# Shaping a nanobody against an acyl-homoserine-lactone synthase

The target is an acyl-homoserine-lactone synthase from Sphingomonadaceae.

Target sequence: MIHVIDTHMASANRPLLQSMFADRKRLFVDLFGWDVPVVDGRYEIDQFDNSHTVYLIVADDDGGHAASIRLFPSTQPHMLGTLFPHLCPLGVPVDDGTWESSRLCLPQRHGAERRRLLRNMLFTAMVDVAIERGIERYTGVIPDPFRKEVLAMGWQAEALGPAVRIPGGPIGAFLIHVGADTPERLRWTGVYPQAADQVSA

Starting nanobody, numbered sequentially: ELQLVESGGGLVQAGGSLTVSCAASGFTFDYFAMGWSRQAPGKERELVAAIIGGGFGLYADTVKGRFTISRDNAKNTLYLQMNSLKPEDTAMYYCAKILVSGMRLREYWGQGTQVTVSG

The two are predicted to dock like this:
């Protein structure tokens, strides 16, 4: 089950959100070694977990967090604009139709095949949310090998600049255009499900 | 200039209640997750509560069910309601602006307010 959680819905989804923040800590702090805020040594958060944030969460069969991604409007202070503007030599995209994705959380307890399926479910949900809410573009900052994969998925996407080396490897920014044809483009590569093979996201 | 000013600390008997507050200025308050850290004598400072969008609080197990974090964005004020206080809650309590800058954790906090729980 995919949940779209605006922050005003947060209290109604407390166990799911708490398990998401716990999985973020396990991935980004315990595995990746990021120096980010942690509550009780259990929950990872940052400044972009605020009133403007939208969470896309896949729940597993017992209702816990399986995978998630965070969406944030570019018109507020956001990661690309405040932490990584140098990744965009021609300027950081900012407008009402542009949102940022961050914190793609695919926990290590899932095997590689399941992480790929969960990732595709989250990307499908991003496209569906964008069409439904009038979001025209997504930006993000990711490791460059993964950026190459994202750029090759069939949607209209581009690098916002060259990769830059940091501790842990090269990172780069991307821009994805979302329109009415995006689902069909992603079906061709197997990211977006065929209508008969996948029940609603 | 960024300022975080904590107040409301004091001496309280075990089992009692206390509210500490933090007046924030010099930044756009509602753009940031906020938190409360505490430091007991001889211990490291720990982030015991954080509040994210929609008034959603995250708590350390040692305070869950007893402490409630909240904020009033119109007044640029952060609160921590502390109930059923225990001697081990004795600490300096700091209001924290949660920030990562340049791939490093940056915590901004005030002078703190002392909470002492006697037995």

All structures and outcomes here are computed, from models judged at their binding interface, rather than measured.

## The binding loops

What does Tyr59Lys, in the binder's CDR2, do to the starting design?

Result: It is predicted to weaken binding, so the start remains the running best. Neither version docks reliably, and contacts cannot explain why the charged side chain fares worse than the ring.

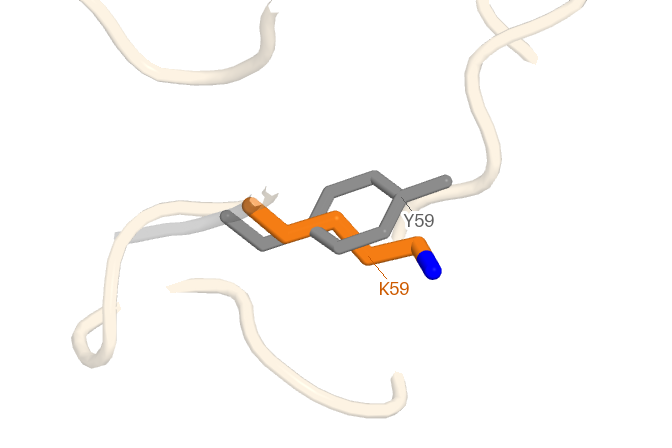
Tyr59Lys, with the old side chain gray, the new one orange, and target residues, in views that include them, blue. Here and below, any dashes link polar atoms that lie close in one sampled model; some don't hold up in repeat predictions, and the text doesn't count them.

What about Gly54Tyr + Met103Thr, adding a ring to CDR2 and shortening a CDR3 side chain?

Result: The pair scores below the start and is dropped. The binder's placement is still uncertain, leaving no contacts to interpret.

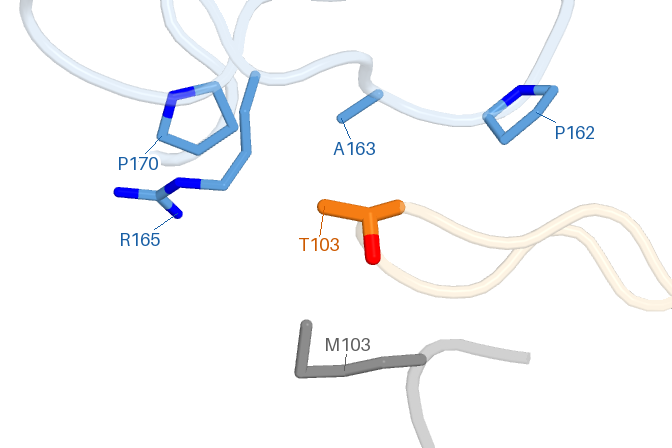
Met103Thr with target Pro162, Ala163, Arg165 and Pro170.

How does Asp30Ser + Leu105Ala fare, removing a CDR1 charge and trimming CDR3?

Result: It is predicted to strengthen binding greatly and becomes the running best. The binder now takes a definite position. Its Ala105 rests against target Asp35, Val36 and Pro37, with a hydrogen bond between its backbone and that of Asp35. Binder Ser30 makes no lasting contact. A small side chain may let the backbones meet, though this step does not separate the two mutations.

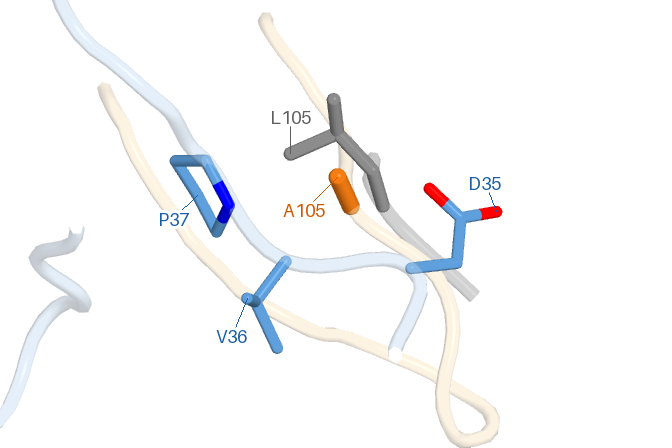
Leu105Ala with target Asp35, Val36 and Pro37.

What happens when Gly54His + Ile98Tyr puts rings into CDR2 and CDR3?

Result: The pair is expected to hurt badly and is discarded. Binder Gly54 only grazes target Thr7 and Ser11, while Ile98 fits against target Pro37 and Ile45. The variant has no dependable placement, perhaps because one or both rings lack room.

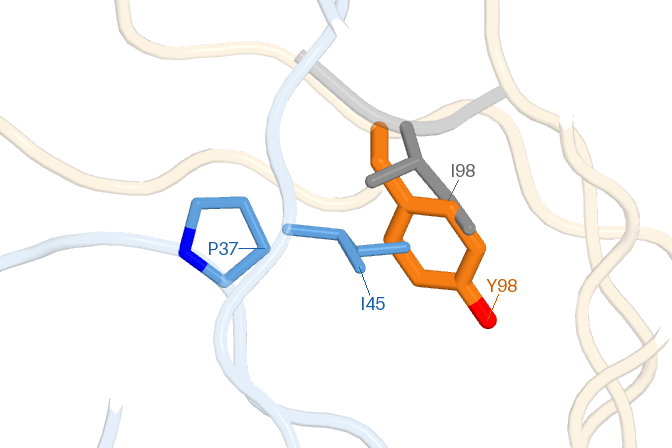
Ile98Tyr with target Pro37 and Ile45.

## CDR2 and its neighbours, near target Asp49

Where does Ile52Thr, a smaller and more polar CDR2 residue, leave the design?

Result: It scores far above the running best and replaces it. Ile52 touches target Phe21, Ile45 and Asp49, whereas Thr52 keeps only Asp49 in this model. Binder Ala50 gains contact with target Val39. Meanwhile, binder Tyr31 and Leu47 lose hydrogen bonds to target Asn50 and Asp40, respectively, and Phe56 leaves target Ala10. These losses do not explain the gain, but a smaller side chain may let the binder seat more comfortably.

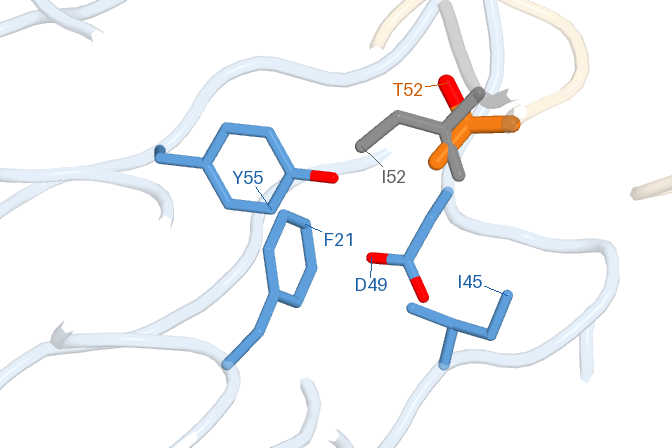
Ile52Thr with target Phe21, Ile45, Asp49 and Tyr55.

What follows from Thr52Glu + Leu99Glu, which adds two negative charges?

Result: Predicted affinity falls sharply, and Thr52 and Leu99 stay. Thr52 lies against target Asp49, and Leu99, in CDR3, brushes target Pro37 and Gln47. With the glutamates, the binder finds no clear seat. Repulsion from target Asp46 and Asp49 is a plausible cause.

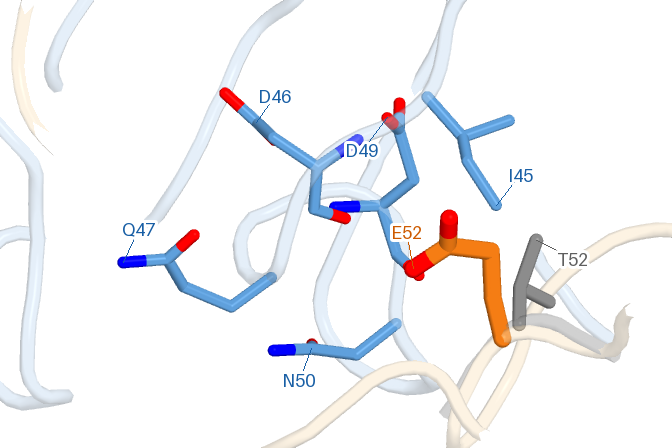
Thr52Glu with target Ile45, Asp46, Gln47, Asp49 and Asn50.

How about Tyr31His + Gly54Asp, across CDR1 and CDR2?

Result: This is expected to be a much weaker binder and is set aside. Tyr31 leans on target Pro77, and Gly54 skims target Thr7, Asp49, Asn50 and Ser51. The variant's docking is uncertain. Aspartate may bring unwelcome charge or restrict a turn that needs glycine, but either mutation could be responsible.

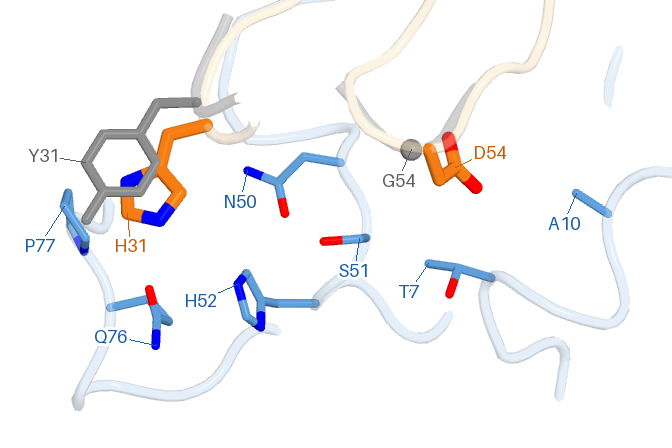
Tyr31His + Gly54Asp with target Thr7, Asn50, Ser51 and Pro77.

What does Gly53Phe do, putting a ring where CDR2 has no side chain?

Result: It scores far below the running best, so glycine stays. Phe53 keeps the backbone hydrogen bond to target Asp49 and adds packing against target residues including Ile5, Thr7, Leu17 and Tyr55. Some contacts form elsewhere too, but binder Ala50 leaves target Val39, and Arg104 loses its salt bridge to target Asp35. Accommodating the ring may shift the binder at a cost that the extra contacts cannot repay.

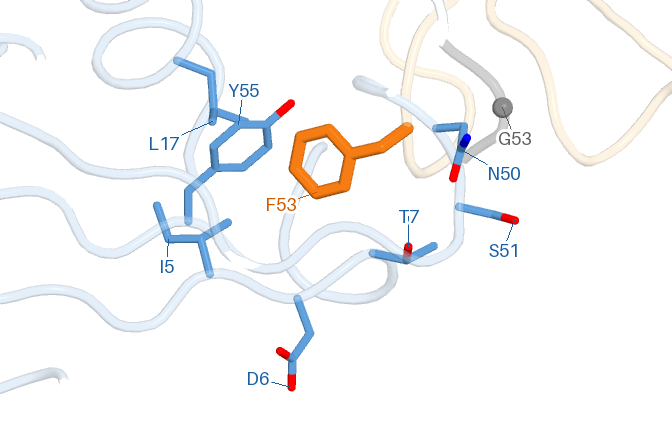
Gly53Phe with target Ile5, Asp6, Thr7, Leu17 and Tyr55.

How does CDR2 respond to Thr52His + Phe56Asp?

Result: The pair is predicted to weaken binding severely and is not kept. Thr52 meets target Asp49, and Phe56 lies along a target helix, against Arg14, Leu17, Gln18 and Phe21. The variant cannot be placed reliably. Aspartate probably cannot replace the ring's broad nonpolar surface, and histidine may crowd position 52.

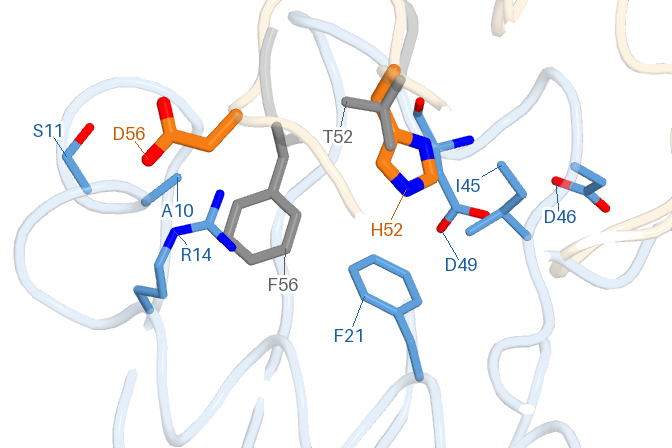
Thr52His + Phe56Asp with target Arg14, Phe21, Ile45 and Asp49.

What of Phe32His + Ala33His, side by side in CDR1?

Result: A large drop in affinity is expected, and the running best stands. Phe32 rests on target Gln47, and Ala33 just reaches target Ile45 and Asp46. No clear binding arrangement emerges with the histidines, which may be too polar at 32 or too bulky at 33.

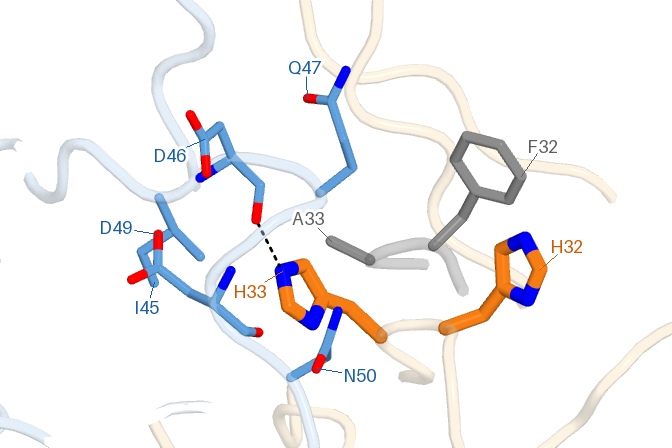
Phe32His + Ala33His with target Ile45, Asp46 and Gln47.

## Along the target loop from Asp35 to Asp49

What changes with Arg104Lys, which exchanges positive residues in CDR3?

Result: Predicted binding is essentially unchanged, and arginine is retained. Both residues touch target Asp35, but only arginine forms a salt bridge with it. That bridge therefore seems to contribute little.

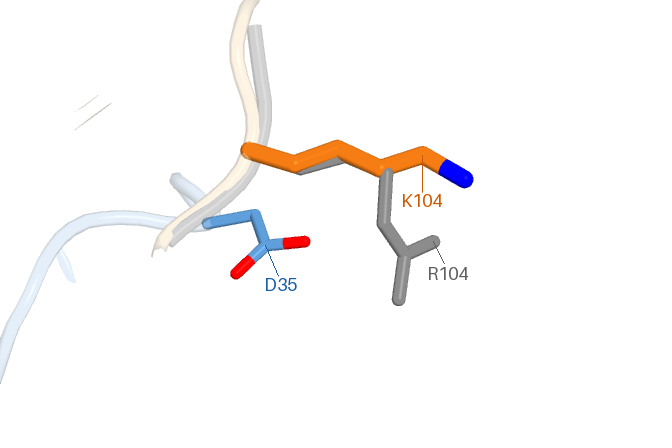
Arg104Lys with target Asp35.

And Leu58Met, which exchanges nonpolar residues in CDR2?

Result: It is expected to hurt considerably, so leucine remains. Leu58 contacts target Phe21 and Tyr43, and methionine keeps both while adding target Ile45. The contacts do not account for the loss, although leucine's shorter, branched shape may fit better.

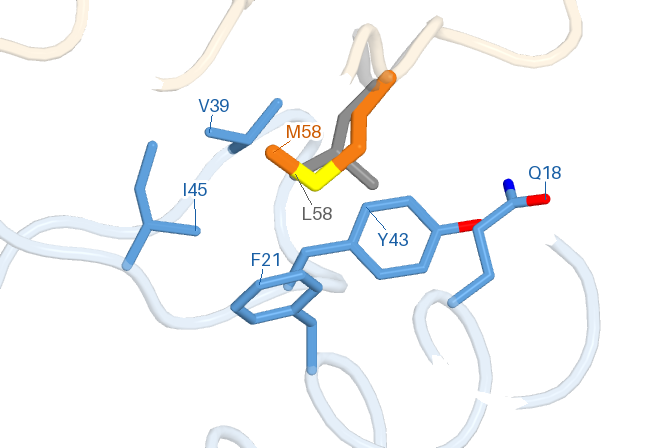
Leu58Met with target Phe21, Tyr43 and Ile45.

What does Thr52Tyr do, keeping a hydroxyl but mounting it on a ring?

Result: The variant scores far below the running best and is dropped. Threonine sits against target Asp49, whereas tyrosine leaves the binder without a settled position. Isoleucine, glutamate, histidine and tyrosine are all larger than threonine, so limited space would fit every variant tried here.

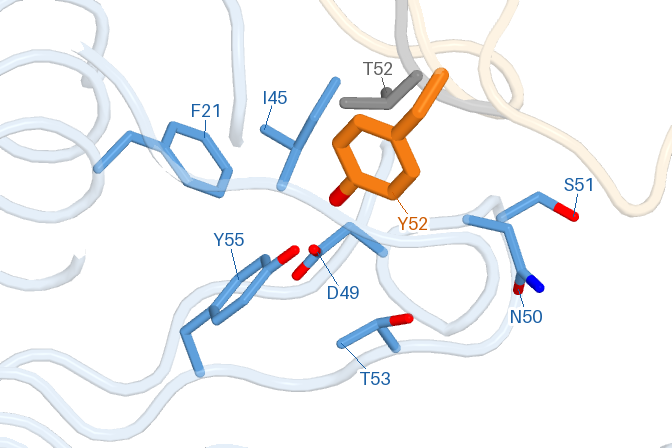
Thr52Tyr with target Phe21, Ile45, Asp49 and Tyr55.

How does Tyr31Asn + Val100His fare, taking a ring from CDR1 and adding one to CDR3?

Result: The pair is expected to enhance affinity and becomes the running best. His100 keeps valine's packing against target Val36 and Pro37 and its backbone hydrogen bond to target Gln47. It also reaches target Asp46 and hydrogen-bonds to it. Asn31 only brushes target Gln47, Asn50 and Pro77, where tyrosine rests firmly on Pro77, and binder Arg104 loses its salt bridge. The new hydrogen bond is a likely source of the gain, but neither mutation is tested alone.

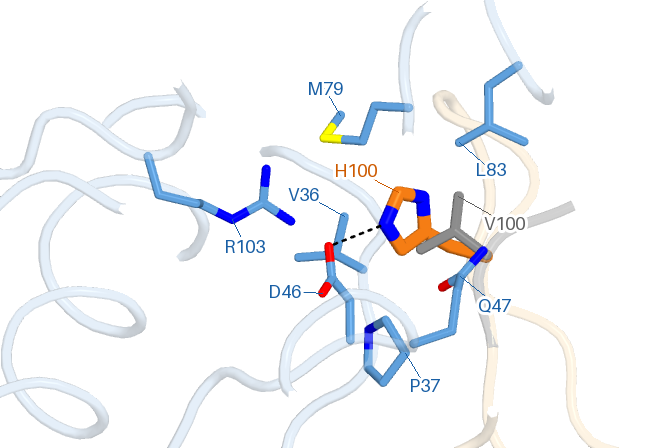
Val100His with target Val36, Pro37, Asp46 and Gln47.

## The target helix and flanking loops

What comes of Phe56Leu + Tyr59Pro, removing two aromatic rings from CDR2?

Result: It is expected to reduce affinity and is not carried forward. Leu56 still touches target Arg14, Leu17 and Phe21 but misses Gln18, which binder Leu58 picks up. Pro59 gives up tyrosine's light contact with target Asp40 and Tyr43. Despite some new contacts elsewhere, the smaller surface at 56 or proline's backbone constraint may be costly.

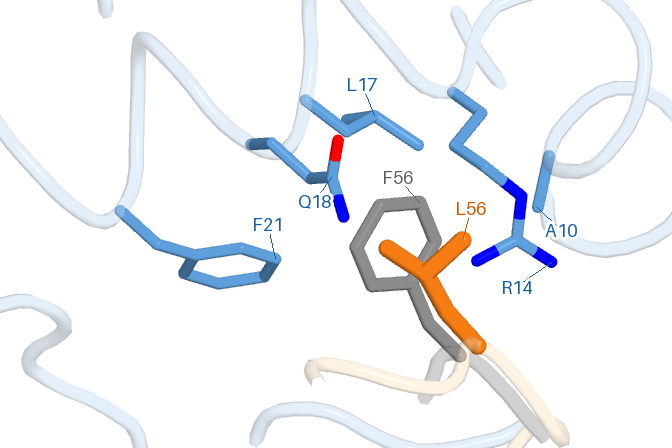
Phe56Leu with target Arg14, Leu17, Gln18 and Phe21.

What happens with Asn31Asp + Arg104Asp, placing acids in CDR1 and CDR3?

Result: Binding is predicted to weaken greatly, and the running best holds. Asn31 has only glancing contacts, while Arg104 shares a backbone hydrogen bond with target Asp35. The variant no longer docks reliably. Although the salt bridge appears dispensable, a negative charge beside that aspartate may be repelled, and the acid at 31 may also contribute.

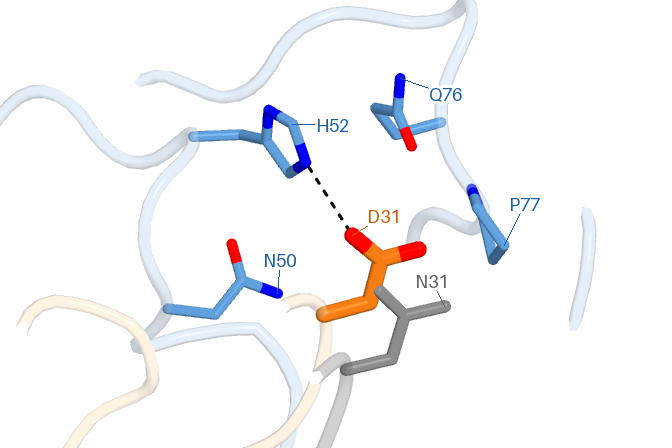
Asn31Asp with target Asn50, His52, Gln76 and Pro77.

What about Leu58Tyr + Leu99Tyr, enlarging leucines in CDR2 and CDR3?

Result: This step scores far below the running best, so both leucines stay. Leu58 touches target Tyr43, and Tyr58 adds target Gln18, Val39 and Ile45. Position 99 meets target Gln47 either way. Binder Met103 gains target Trp34, but Thr52 loses target Asp49 and Ala60 loses target Asp40. The added bulk may tilt the binder away from this loop.

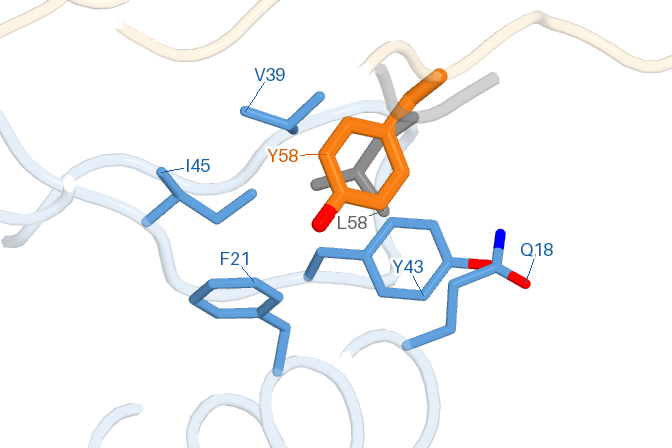
Leu58Tyr with target Gln18, Val39, Tyr43 and Ile45.

## The whole interface

The overall best carries Asp30Ser + Tyr31Asn + Ile52Thr + Val100His + Leu105Ala. Its interface is confidently modelled, and it is expected to be a far stronger binder than the start.

Final sequence: ELQLVESGGGLVQAGGSLTVSCAASGFTFSNFAMGWSRQAPGKERELVAAITGGGFGLYADTVKGRFTISRDNAKNTLYLQMNSLKPEDTAMYYCAKILHSGMRAREYWGQGTQVTVSG

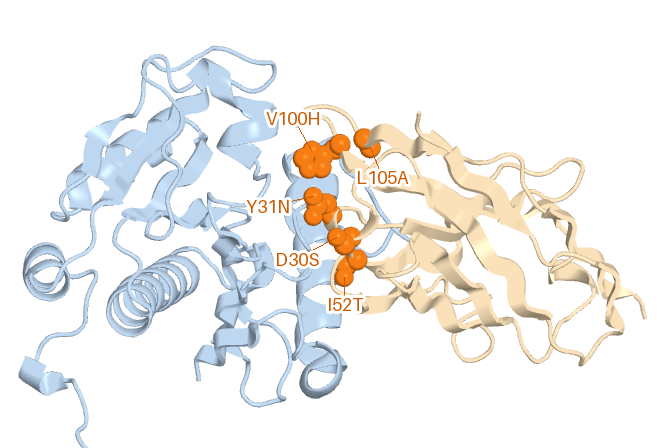
The final complex, with the target pale blue, the binder pale orange and the mutated side chains as orange spheres.

The predictions favor a binder that closely follows the target loop from Asp35 to Asp49. Backbone hydrogen bonds hold both ends, from binder Arg104 and Ala105 to Asp35, and from binder Gly53 to Asp49. Between them, binder Ile98 covers target Pro37, His100 bonds to target Asp46, and Phe32 and Leu99 meet target Gln47. The framework adds Leu47 against target Val39 and a salt bridge from Asp61 to target Arg42.

The favored side chains are small at binder positions 52, 53, 54 and 105, with an aromatic ring at 56 for the target helix, leucine at 58 for target Tyr43, and a hydrogen-bond donor at 100. Of these, only the preferences at 52, 53 and 58 rest on single mutations. The predictions disfavor new acids facing this aspartate-rich loop and extra bulk at 52, 53 or 58, even when that bulk adds contacts.